# Changes to a nanobody against a helix-turn-helix protein

The target was a helix-turn-helix protein from Actinomycetes: MVGGLARKTAPRDLARDPESWPDSAIDDVAARVVQAIARALALALEREKRSLRQVSTGSGVNRQAISDLLAGRCWPDIVTVARLEDFLAVPLYPRDGMRSTHQNRPSRSQGNPSQGTTK

The starting binder was this nanobody, numbered sequentially along its chain: QVQLQESGGGLVQPGGSLRLSCAASGFISELSVMSWVRQAPGEGREWVSSIMLVSGSTYYADSVKGRFTIARDNVKNTLYLLMDSLKSDDTAVYYCARRSIASPPSGFTYWGQGTQVTVSS

Every structure and every effect on binding described here came from computation, not from experiment.

1. The predicted affinity for S to G at binder position 100 was compromised. In the parent, here the starting design, this CDR3 serine formed a hydrogen bond with target E46. Glycine has no hydroxyl and makes a loop more flexible, and either could explain the loss, although the variant could not be placed reliably on the target. S100 stayed.

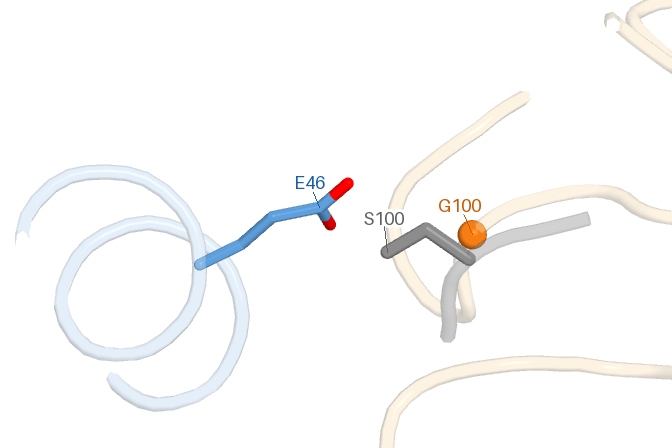
S to G at position 100 beside target E46, with the old side chain gray, the new residue orange and the target blue. These views use one predicted model apiece and draw its polar contacts as dashes; the description keeps to bonds found in a majority of the models.

2. With M to H at position 52, A to T at 102, P to R at 105 and S to G at 106, the binder was predicted to bind more avidly. In CDR2, M52 had rested against target A71, whereas H52 hydrogen-bonded to the backbone of target E19. In CDR3, T102 kept alanine's contacts with target A42 and L43, adding a hydrogen bond to E46 and a backbone hydrogen bond to R39. Binder R105 traded proline's contact with target D23 for salt bridges to D17 and E19, while position 106 made no steady contact before or after. Elsewhere, binder S50 and R99 gained hydrogen bonds to target E19, and binder R98 lost its salt bridge to target E46. Better pairing with the target's acidic residues probably helped, but no single change could be credited. This variant became the parent.

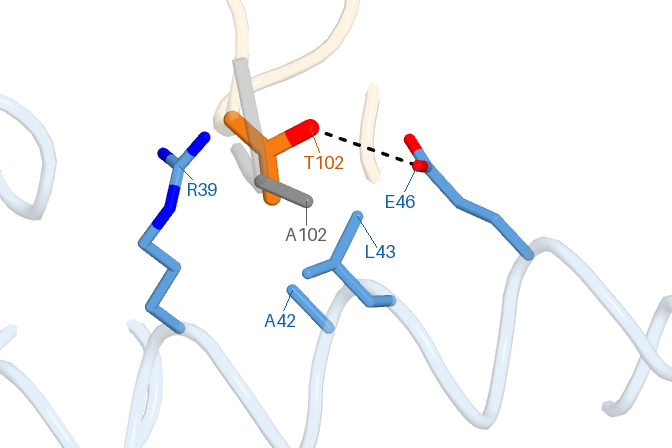
A to T at position 102, with target R39, A42, L43 and E46.

3. According to the structural model, T to Y at position 102 greatly decreased binding. T102 had fitted against a target helix, touching A42 and L43 and hydrogen-bonding to R39 and E46. No dependable binding arrangement emerged with tyrosine, whose ring was probably too large for that space. The parent was kept.

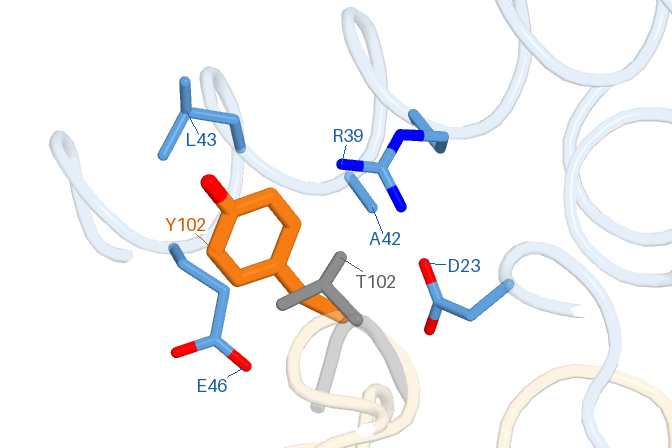
T to Y at position 102, with target D23, R39, A42, L43 and E46.

4. The variant with T to I at position 58, set against the parent, was computed to be a roughly equivalent binder. Neither side chain at this CDR2 position made steady contact with the target, which may explain why exchanging a hydroxyl for more hydrocarbon mattered little. The change was not carried forward.

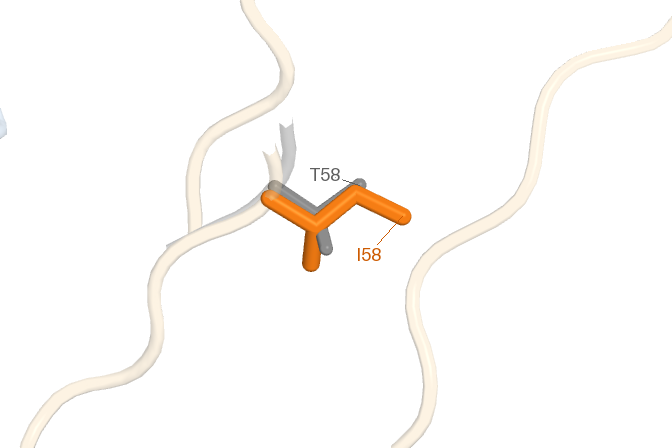
T to I at position 58, with no target residue close enough to be drawn.

5. Binding was evaluated for R to N at position 99, which hurt the predicted affinity badly. In CDR3, R99 had held target E19 through a salt bridge to its side chain and a hydrogen bond to its backbone. Asparagine is shorter and uncharged, so it probably could not stand in, though the variant's placement was too uncertain to tell. R99 was retained.

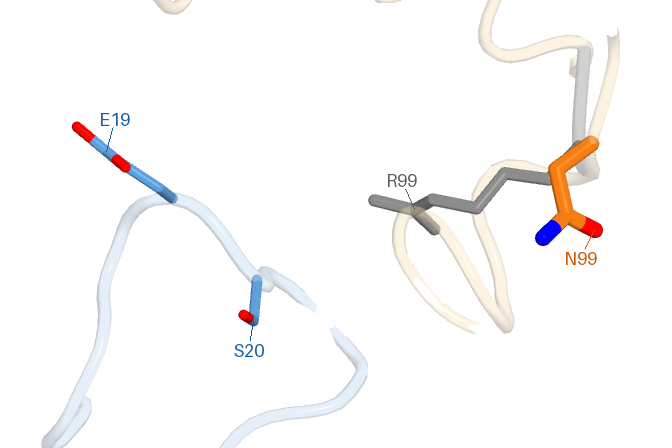
R to N at position 99, with target E19 and S20.

6. Relative to the parent, H to M at position 52, S to G at 55, T to V at 102 and R to Y at 105 together weakened the modelled association. The binder shifted on the target. Its M52 lay against target W21 and A71 in place of histidine's bond to E19, and its Y105 made no steady contact where arginine had paired with target D17 and E19. Binder V102 touched target R39, A42 and L43 without threonine's hydrogen bonds, while binder G55 gained a backbone hydrogen bond to target R73, which serine had only grazed. Binder L31 also reached target L70, but binder S50 let go of target E19, and binder E30 lost its bond to the target's L52 backbone. The loosened hold around E19 was a plausible cause. None of these changes was adopted here.

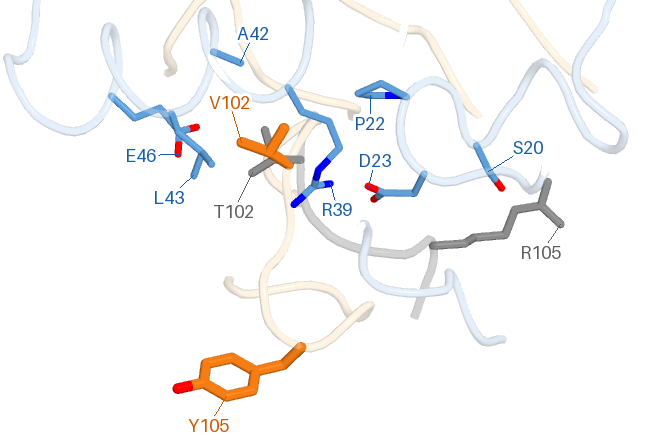
T to V at position 102 and R to Y at 105, with target S20, P22, D23, R39, A42, L43 and E46.

7. The computed affinity for R to Y at position 105, made alone, was severely compromised. Neutral tyrosine cannot reproduce arginine's salt bridges to target D17 and E19, and no convincing bound arrangement was found. The same change had been part of a milder loss in variant 6, perhaps because its companions allowed the binder to settle differently. R105 stayed.

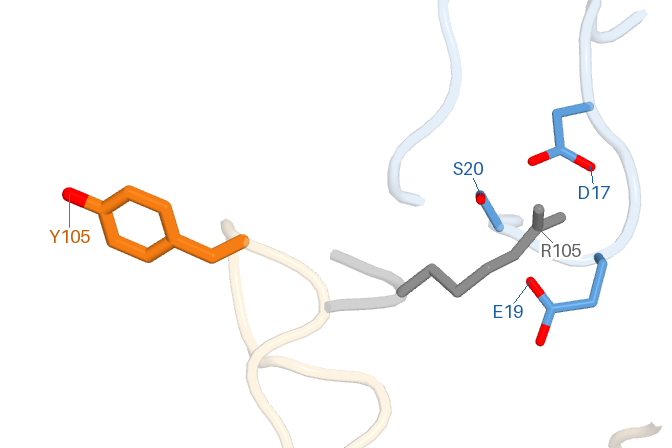
R to Y at position 105, laid onto the parent's pose, with target D17, E19 and S20.

8. With E to K at position 30, L to M at 31, S to W at 57 and R to H at 105, the binder was expected to bind far less avidly. In the parent's CDR1, E30 had formed a salt bridge with target R63, and L31 had leaned on target L45 and E46. In CDR2, S57 had hydrogen-bonded to target R12. Lysine would put a positive charge near target R63, and mostly neutral histidine would pair poorly with target D17 and E19. Without a trustworthy structure, however, the blame could not be divided. The parent stood.

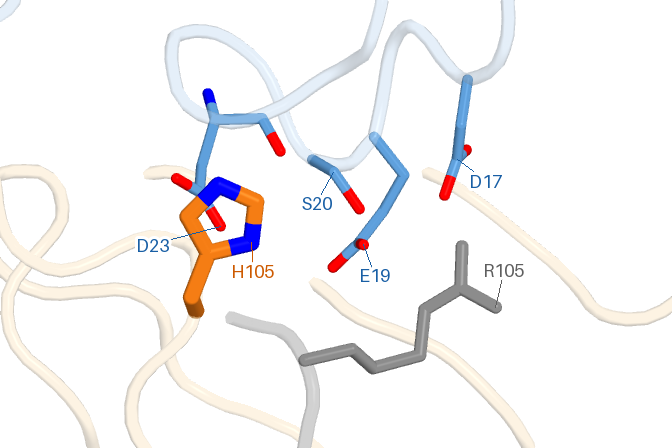
R to H at position 105, laid onto the parent's pose, with target D17, E19, S20 and D23.

9. According to the structural model, F to Y at position 108 increased binding. This CDR3 residue had no steady target contact in either form, although binder V54 gained contact with target L52. The added hydroxyl may have acted indirectly through loop shape, but the contacts at position 108 did not explain the gain. This variant became the parent.

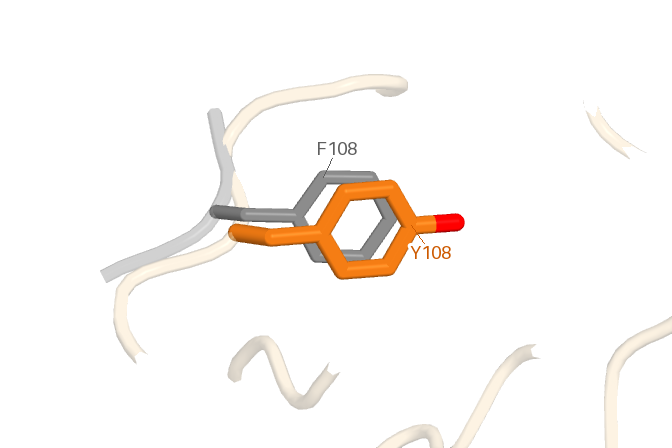
F to Y at position 108, with no target residue close enough to be drawn.

10. The variant with S to W at position 57, S to Y at 100, I to Y at 101 and T to W at 102, set against the parent, was predicted to be a much weaker binder. Binder S57 and S100 had hydrogen-bonded to target R12 and E46, respectively. Binder I101 had nestled against target P22 and A42, with T102 on the same target helix as A42. Large aromatic rings probably crowded these close contacts, though the variant's position remained unresolved. It was discarded.

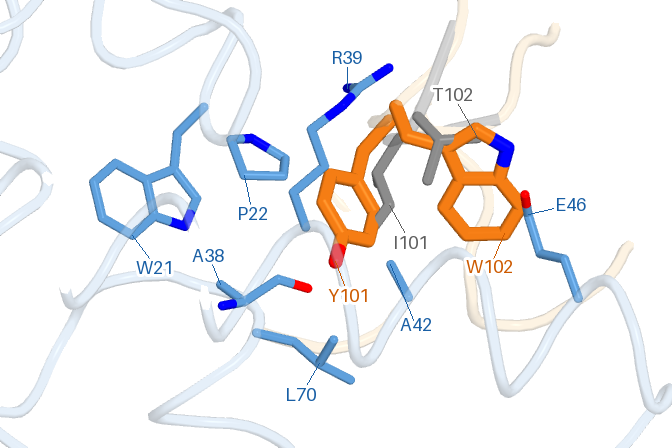
T to W at position 102 and I to Y at 101, laid onto the parent's pose, with target residues including P22, R39, A42 and E46.

11. Binding was evaluated for E to Y at position 30, L to R at 31, S to K at 57 and Y to N at 59, which together hurt it greatly in the model. Binder E30 had supplied a negative charge for target R63, and binder L31 a nonpolar surface for target L45. Binder S57 and Y59 had both hydrogen-bonded to target R12, which a lysine might repel. Any of these changes could have contributed, and no reliable complex was available to inspect. The parent was unchanged.

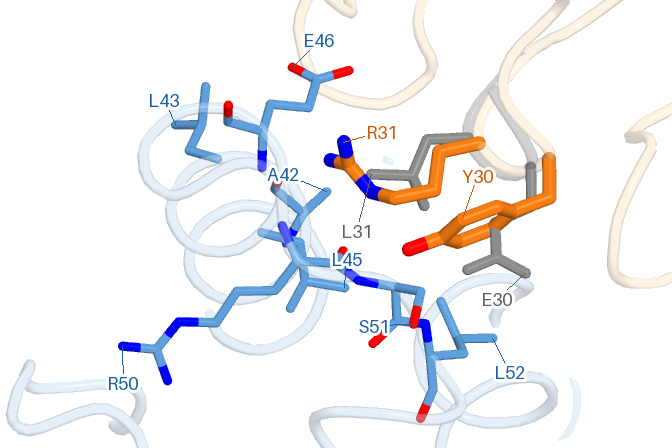
E to Y at position 30 and L to R at 31, laid onto the parent's pose, with target residues including L45, E46, R50 and L52.

12. Relative to the parent, L to F at position 31, V to P at 54, R to T at 99 and I to V at 101 sharply weakened the predicted association. In CDR2, V54 had touched target L52, S67 and L70 and made a backbone hydrogen bond to S67, an arrangement that proline might distort. Losing binder R99 removed a charged partner of target E19, as in variant 5, while the other changes resized nonpolar side chains at the interface. The new contacts could not be established, and the variant was dropped.

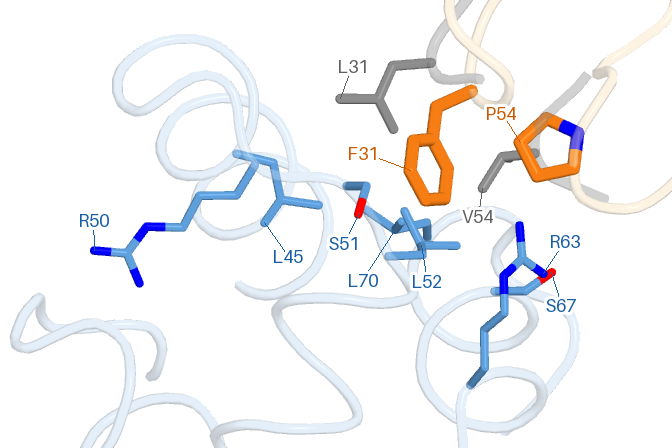
L to F at position 31 and V to P at 54, laid onto the parent's pose, with target residues including L45, L52, S67 and L70.

13. The modelled affinity for V to Y at position 54, S to N at 55, I to V at 101 and S to L at 103 was heavily compromised. In this parent, binder S55 made a backbone hydrogen bond to target R73, and binder S103 only brushed target D23. Tyrosine may have overfilled valine's place beside target S67 and L70, and shortening binder I101 may have loosened its fit against target P22 and A42. With the binding arrangement uncertain, these remained guesses. The parent was kept.

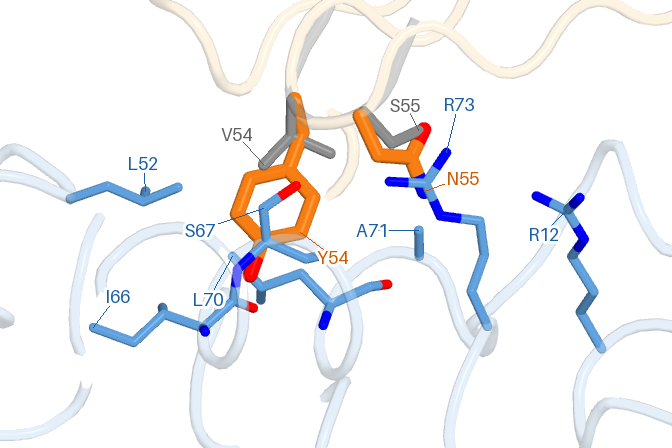
V to Y at position 54 and S to N at 55, laid onto the parent's pose, with target residues including L52, S67, L70 and R73.

14. With Y to N at position 59, the binder was predicted to bind much less avidly. This CDR2 tyrosine had lain against target P18 and E19 while hydrogen-bonding to R12. Asparagine can also form hydrogen bonds, but probably lacked the ring's reach and broad surface. The variant found no well-defined place on the target, and Y59 stayed.

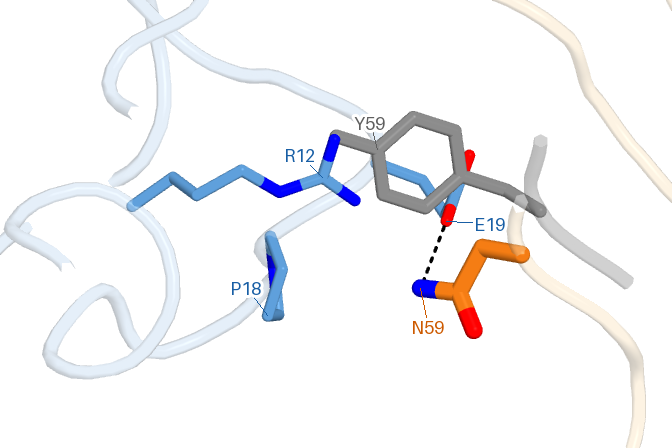
Y to N at position 59, with target R12, P18 and E19.

15. According to the structural model, S to G at position 55 increased binding. The backbone hydrogen bond to target R73 persisted, and binder H52 gained packing against target E19. Meanwhile, binder E30 lost its bond to the target's L52 backbone, and binder V54 lost its contact with target L52 and its bond to S67. Glycine may have let CDR2 relax, but these mixed shifts did not clearly explain the gain. A change that had belonged to a weaker combination in variant 6 thus helped alone, and this variant became the parent.

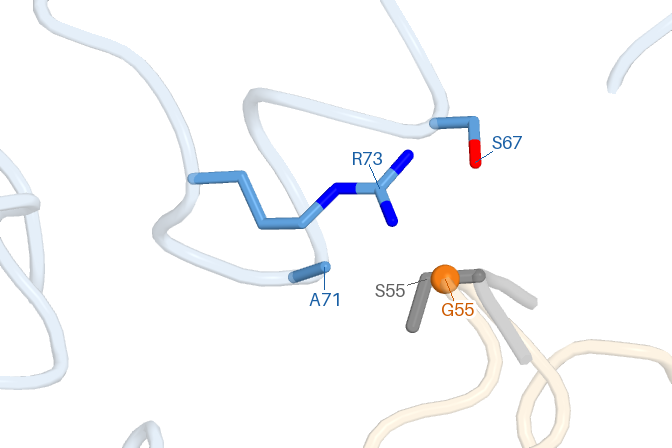
S to G at position 55, with target S67, A71 and R73.

16. The variant with T to V at position 102, set against the parent, was computed to be about equivalent as a binder. Valine lost threonine's contacts with target E46, including the hydrogen bond, but kept the backbone bond to R39 and packed against R39, A42 and L43. The two side chains are similar in shape, suggesting that fit mattered more here than the hydroxyl. T102 was retained.

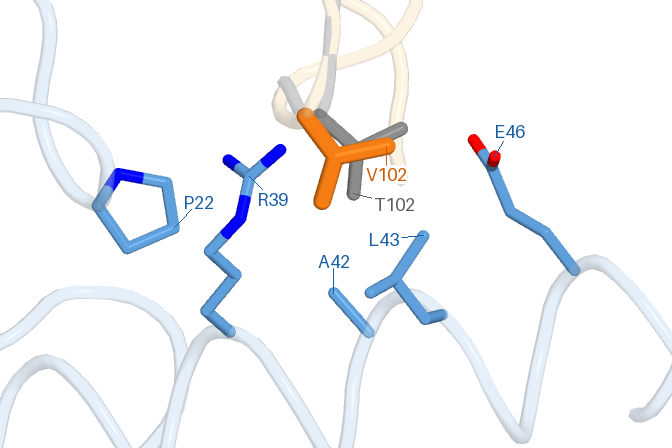
T to V at position 102, with target P22, R39, A42, L43 and E46.

The best design was variant 15, predicted to bind far better than the start. It carried M to H at position 52, S to G at 55, A to T at 102, P to R at 105, S to G at 106 and F to Y at 108.

Its sequence was: QVQLQESGGGLVQPGGSLRLSCAASGFISELSVMSWVRQAPGEGREWVSSIHLVGGSTYYADSVKGRFTIARDNVKNTLYLLMDSLKSDDTAVYYCARRSITSPRGGYTYWGQGTQVTVSS

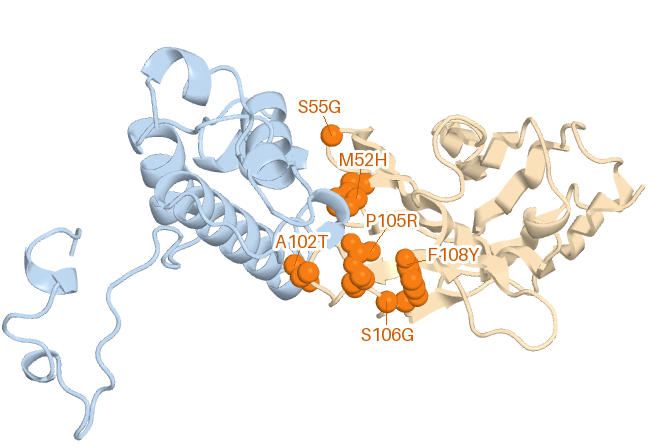
The whole final complex, with the target pale blue, the binder pale orange and the side chains that differ from the start as orange spheres.

The predictions favored a binder that surrounded target E19. Binder R99 and R105 supplied long, positively charged side chains, R105 also reaching target D17, and binder Y59 laid an aromatic ring against target P18 and E19. Replacing any of these alone was very costly. Binder S50 and H52 added hydrogen bonds to the same glutamate. Along the target helix from R39 to E46, the models favored a small hydrogen-bonding serine at binder position 100 and a compact threonine or valine at 102. They also preferred glycine at 55 and tyrosine at 108, for less evident reasons.

The best design also kept acidic E30 opposite target R63, small polar S57 beside target R12, and aliphatic side chains at binder positions 31, 54 and 101, although these were only ever changed in groups. The predictions argued against removing the charges that faced target E19, trimming away the ring at 59 or the hydroxyl at 100, and putting a bulky aromatic side chain at 102.